Engineer: The starting design is a 78-residue minibinder against an ImmA/IrrE family metallo-endopeptidase from Leuconostoc. How does it sit?

Target: MSQNLYETNEKAIQEISEILNDKIAEFKITVISVPSDTSNADMSNINKRVIIFNPNFETSFSVPFRIAHEMSHILYGKSSETYTFSPLSKKDEEIEANLNGIRILADIFFADYYSRVQRWEYRYRFIELFDLQPITHLVEKCL

Starting design: MMSRETAIRVLEELIEILEEDDDDDLESIMDFFSMVAMVYNGYSPNNPIDIEELREKAAEDPEAAIEFLKRRVDELRR

Backbone model:
Amino acid sequence: MSQNLYETNEKAIQEISEILNDKIAEFKITVISVPSDTSNADMSNINKRVIIFNPNFETSFSVPFRIAHEMSHILYGKSSETYTFSPLSKKDEEIEANLNGIRILADIFFADYYSRVQRWEYRYRFIELFDLQPITHLVEKCL
Amino acid sequence: MMSRETAIRVLEELIEILEEDDDDDLESIMDFFSMVAMVYNGYSPNNPIDIEELREKAAEDPEAAIEFLKRRVDELRR
């Protein structure tokens, strides 16, 4: 029996992105696409609830994780600061944004598989889908 | 690369967000001005906004800082 949570990676990303966009709207977050230099990371501002997304930004991390990470700053951050997407930073706020961003994506991805055994069994599928290899240790902490 | 027309529209949207009557403290306002300047500088790197100067202007007179940004966006139209 096929235990594929989604038919293909492309279809999975599309469906998860649609759900993520619904959550963004529900939480009154504004995402503004600003195509700029490939070195310009995504940004977020907690107080104005704005994410500046750069579609040209060169990074190994998937678009859904980039959004979920910045969304996590807005939903769970305590500062009024502007953040830039820095998933490899050792600053507490970036680590928390990674953890919360992973939790947001996990809640969407594993909606049909809620058991801890199932989430653990499919952890590397989840990591592959969202290109989370550089922070595998944080995914394993959340699942 | 972002077109001039797209840059103007994005920057005007960000300025409208700056003008919204929010429950903002001064530091939050200054941080958002920094974000807008970063977007502008990403488009117009040859005539960048000095972000620290804009932050100081915004702290003293946020309305004057908004007008400064509007003038910079208007200059892109020319």

Analyst: Every structure and binding effect here is computed, not measured. Two binder helices cover target strands. In the first, V10, E13 and L14 rest on target I32, and I17 on target K48 and V50. In the second, F32 meets target N45, K48 and V50, while M35 spans target M43, S44, N45, I52 and T82. Binder M2 lies against target V34 and P35, and binder D22 and D24 form salt bridges with target K48.

Engineer: Do M38T and P45K leave binding intact?

Analyst: Yes, and they are predicted to improve it, making this variant the incumbent. In a binder loop, K45 forms a salt bridge with target D37, where proline made no lasting contact. T38 gives up methionine's packing on target M43. The charge pair plausibly helps, but neither mutation appears alone.

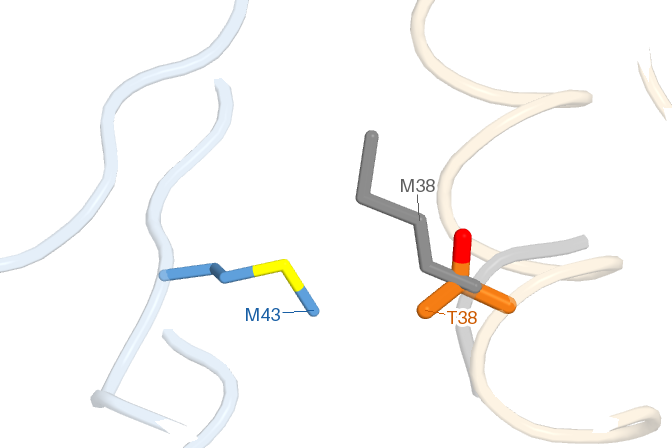
M38T beside target M43, with the old side chain gray, the new one orange and target residues blue. Here and below, any dashes link polar atoms that lie close in one sampled model; the text goes by what most predictions agree on, which may be fewer bonds.

Engineer: Is the M2I, D31G variant a stronger or weaker binder than the incumbent?

Analyst: Much weaker, by prediction. Residue 2 shifts from target V34 and P35 to P35 and S36, and binder V10 leaves target I32. In the second helix, G31 trades aspartate's packing on target E81 for a backbone hydrogen bond to target T82. Either mutation could be responsible.

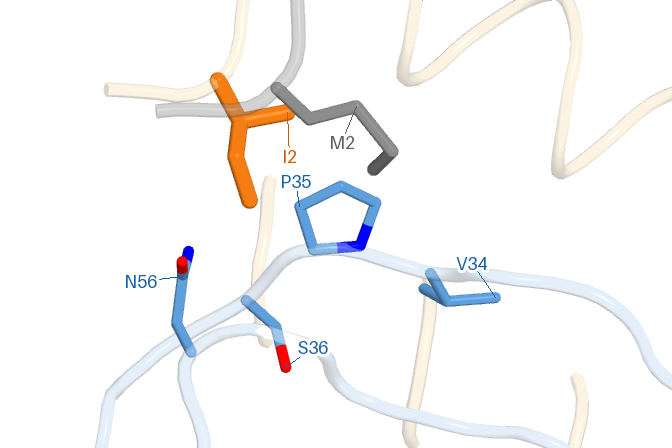
M2I with target V34, P35 and S36.

Engineer: Is D31G with D61S an upgrade or a downgrade?

Analyst: A predicted upgrade, and the new incumbent. G31 again bonds to target T82, binder M35 packs there too, and binder L14 reaches target I52. Losing the side chain may allow a closer approach and relieve repulsion from target E81. Position 61 has no steady contact either way. This points to M2I as the previous variant's problem.

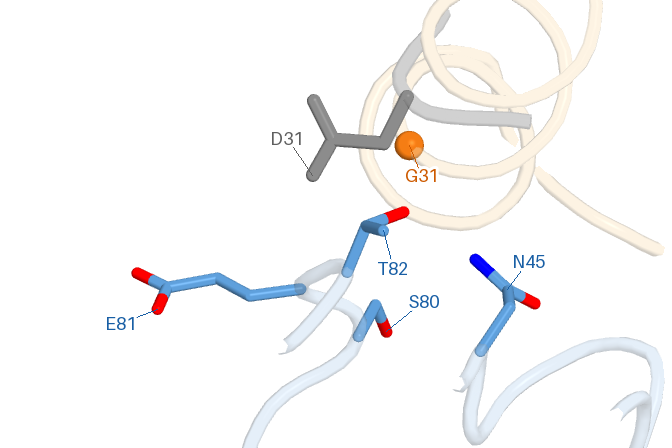
D31G with target S80, E81 and T82.

Engineer: Should D23I with S44N keep, gain or lose binding?

Analyst: It is likely to lose a great deal. The model cannot place this variant reliably. Neither binder loop residue had a steady grip on the target, so contacts do not explain it.

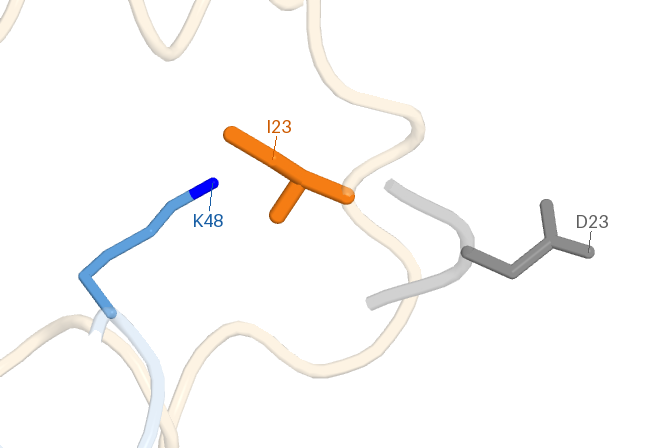
D23I overlaid on the incumbent's pose, near target K48.

Engineer: Does binding survive M2K and E20K?

Analyst: It is predicted to weaken. K2 loses methionine's packing on target V34 and P35 and its backbone hydrogen bond to P35, and binder Y43 moves in there. At the first helix's end, K20 loses glutamate's faint contact with target K48. Lysine seems a poor match for either a nonpolar patch or another lysine.

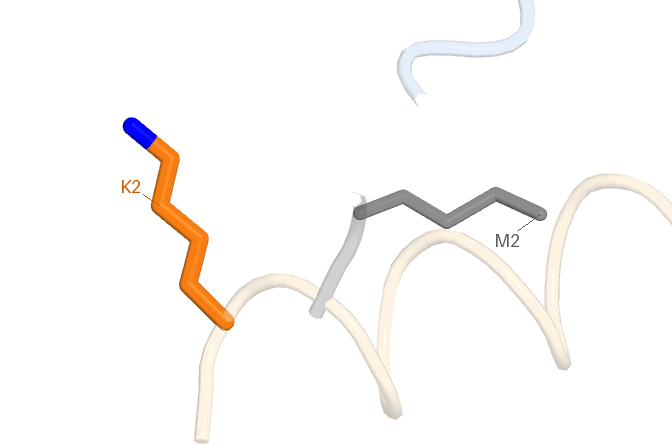
M2K, with the old binder overlaid on the new pose and no target residue near enough to draw.

Engineer: Stronger or weaker with M1E and M2F?

Analyst: Far weaker, in the model. M1 only brushed target P35 and D37, while M2 held target V34 and P35. Neither replacement stays in contact. A rigid ring may not fit where flexible methionine did, and glutamate may be repelled by target D37.

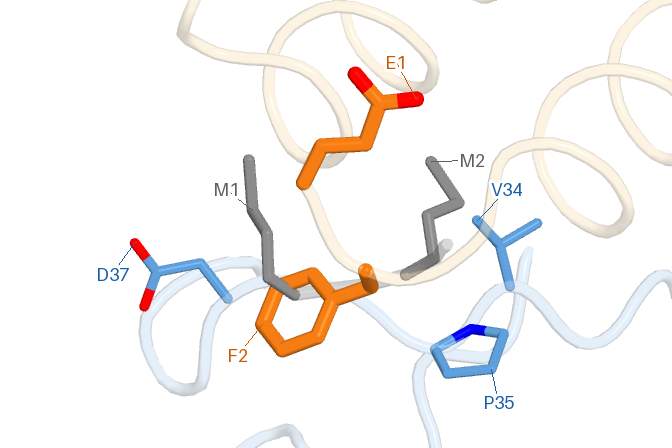
M1E and M2F with target V34, P35 and D37.

Engineer: Is L14G with I17M an upgrade or a downgrade?

Analyst: A large predicted downgrade. G14 loses leucine's packing on target I32 and I52. M17 keeps target V50, but swaps packing on target K48 for a backbone hydrogen bond. Glycine probably leaves a hydrophobic gap and may loosen the first helix.

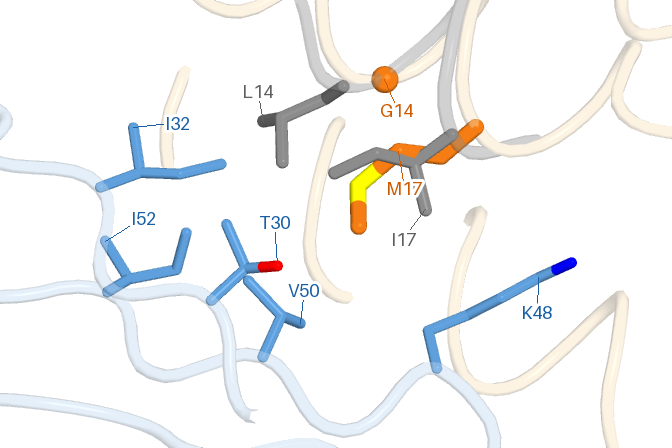
L14G and I17M with target I32, K48, V50 and I52.

Engineer: Would E27H with T38I keep, gain or lose binding?

Analyst: It is expected to lose some. In the second helix, H27 leans on target E81, where glutamate grazed target S80. I38 packs on target M43, as the incumbent's T38 now does. But binder G31 and M35 both let go of target T82, and D24 loses its hydrogen bond to target N47, suggesting the helix sits less well.

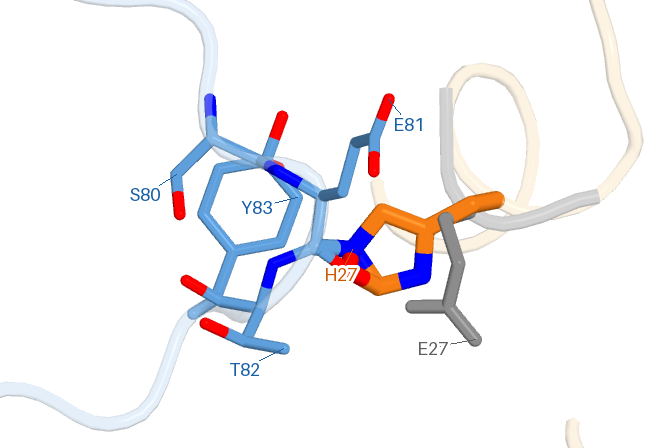
E27H with target S80, E81 and T82.

Engineer: Do E13H, L14K and M35N leave binding intact?

Analyst: No, predicted binding falls sharply, with no dependable pose. E13 and L14 covered target I32, and L14 and M35 shared target I52. Charged or polar groups at 14 and 35 probably suit that nonpolar surface badly, though the three effects cannot be separated.

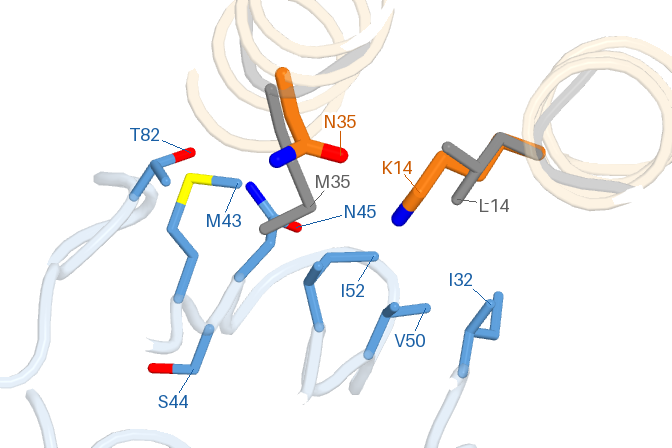
L14K and M35N overlaid on the incumbent's pose, with target I32, M43, I52 and T82.

Engineer: Is the E13R, S28A, T38S variant stronger or weaker?

Analyst: It is modelled as much weaker, and its placement is uncertain. In the incumbent, E13 rests on target I32, S28 makes a backbone hydrogen bond with target N47, and T38 touches target M43. Serine lacks threonine's methyl and alanine lacks serine's hydroxyl, but no single cause stands out.

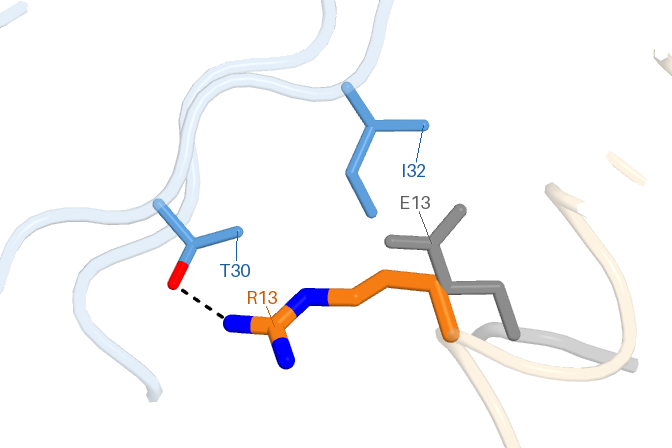
E13R with target T30 and I32.

Engineer: Upgrade or downgrade for E13R, L18A and S28D?

Analyst: An upgrade by prediction, so it becomes the incumbent. D28 exchanges the bond to target N47 for packing and a hydrogen bond with target S80, a natural partner for a carboxylate. R13 still rests on target I32, so arginine is tolerated here, and A18 skims target K48 as leucine did. Binder V39 gains target I52, while D24 loses target N47 and K48. The credit cannot be divided.

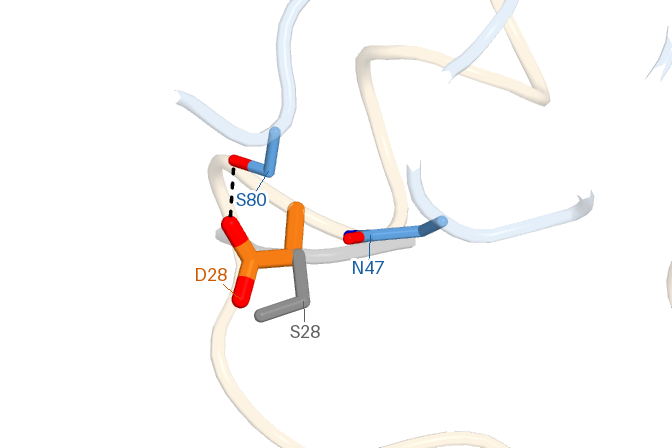
S28D with target N47 and S80.

Engineer: Should E20R with F32V keep, gain or lose binding?

Analyst: It is likely to lose heavily. R20 retains the backbone hydrogen bond that E20 now makes to target K48, but brings like charges close. V32 keeps target K48 and loses target N45 and V50, and binder M35 leaves target T82. Valine seems too small to replace the ring.

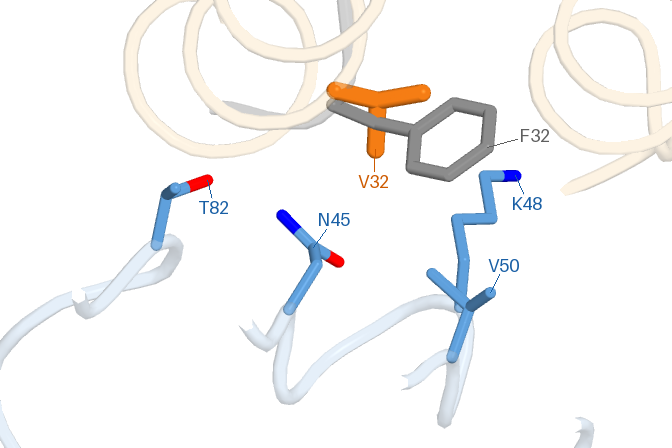
F32V with target N45, K48 and V50.

Engineer: Does binding hold up with D23E and V39E?

Analyst: No, it is predicted to suffer badly, and no trustworthy pose emerges. D23 only skirted target N47, whereas V39, in the second helix, packed on target I52. A charge against that hydrophobic residue is the likelier culprit.

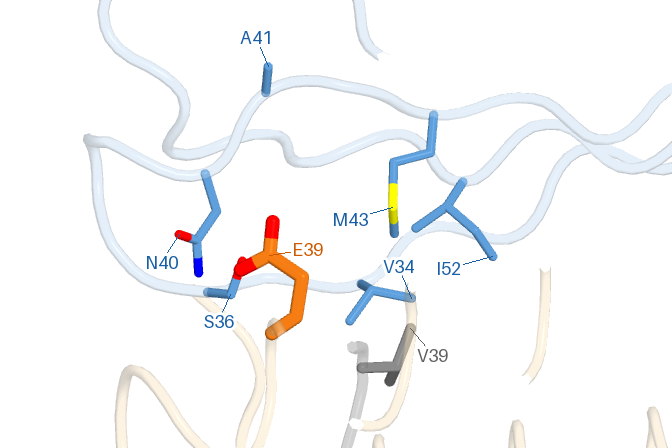
V39E overlaid on the incumbent's pose, with target V34, M43 and I52.

Engineer: Stronger or weaker with R13K, L14M and F32P?

Analyst: Computed to be far weaker. K13 hardly reaches target I32, and M14 leaves it, keeping only target I52. P32 loses target N45 and V50, as valine did. Proline may also distort the second helix, which fits binder G31 releasing target T82 and V39 releasing target I52.

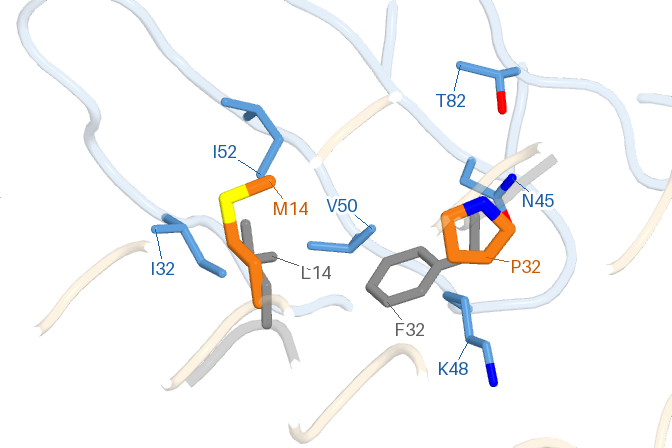
L14M and F32P with target I32, N45, V50 and I52.

Engineer: Is M2Q with D22E an upgrade or a downgrade?

Analyst: A predicted downgrade. Q2 keeps target P35 but loses target V34, perhaps because an amide suits valine poorly. In the loop, E22 loses aspartate's salt bridge with target K48, so equal charge does not guarantee the same pairing.

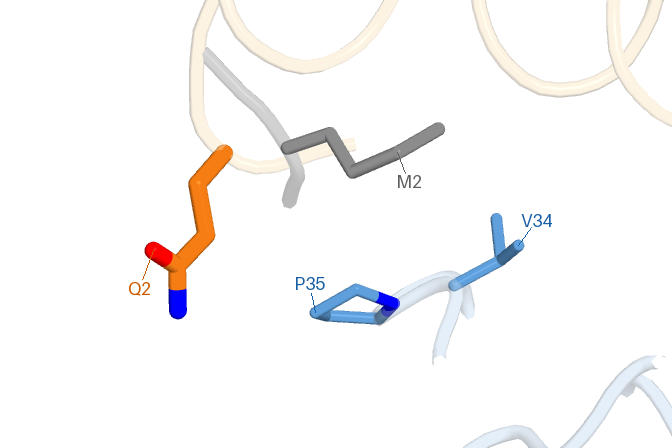
M2Q with target V34 and P35.

Engineer: Would M2Y, V10Q and G31T keep, gain or lose binding?

Analyst: A large loss is expected. Y2 leaves target V34 and P35. Q10 keeps target I32 and adds V34, putting a polar group on nonpolar surface. T31 keeps the bond to target T82 and adds one to target E81, but binder D28 detaches from target S80. The new contacts apparently do not offset the losses.

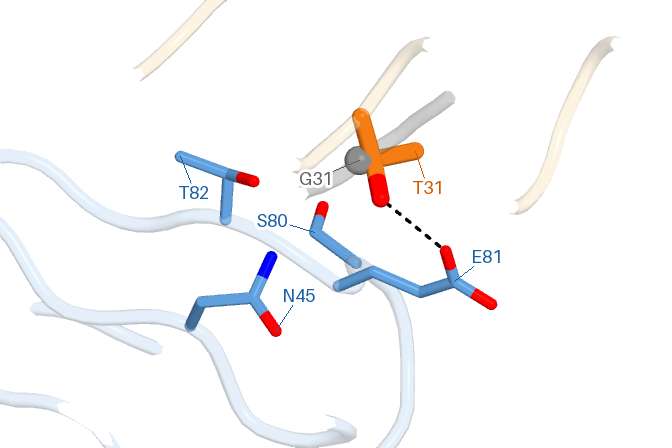
G31T with target S80, E81 and T82.

Engineer: Do T6D and G42N leave binding intact?

Analyst: Yes, they are predicted to improve it, and both are kept. Position 6, in the first helix, has no steady contact before or after. At the second helix's end, N42 lightly touches target S36 and N40, which glycine did not. Such small changes do not clearly explain the gain.

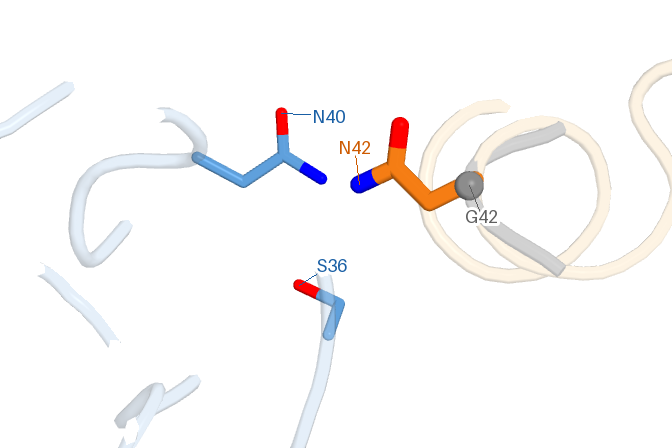
G42N with target S36 and N40.

Engineer: Which design comes out best?

Analyst: That last variant, with a confidently modelled interface and far better predicted binding than the start. It carries T6D, E13R, L18A, S28D, D31G, M38T, G42N, P45K and D61S.

Final design: MMSREDAIRVLERLIEIAEEDDDDDLEDIMGFFSMVATVYNNYSKNNPIDIEELREKAAESPEAAIEFLKRRVDELRR

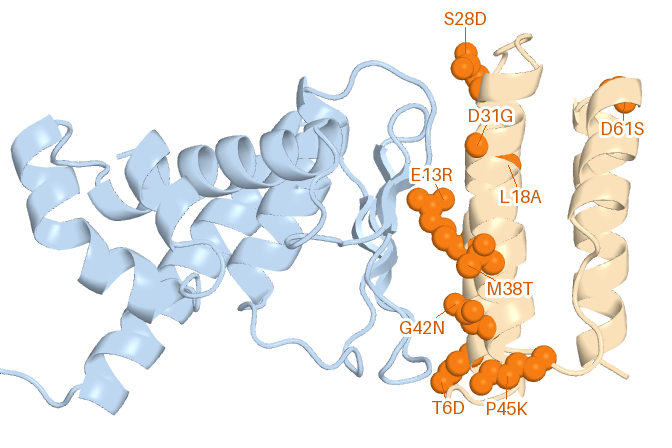
The final complex, target pale blue and binder pale orange, with side chains that differ from the start as orange spheres.

Engineer: What does this target want from a binder?

Analyst: The predictions favor a hydrophobic center, with binder V10, L14, I17, F32, M35 and V39 covering target I32, V34, M43, V50 and I52. They favor methionine at binder position 2, on target V34 and P35, since every variant replacing it fares worse. Glycine suits position 31, against target T82, and threonine suits 38, beside target M43. At the rim, they favor complementary polar groups: binder D28 for target S80, binder K45 for target D37, and an acidic loop residue, D21 in the final design, for target K48.

They argue against charged or polar groups in the center, shrinking binder L14 or F32, and putting glycine at 14 or proline at 32. Because the mutations come in groups, each single-position preference remains an inference.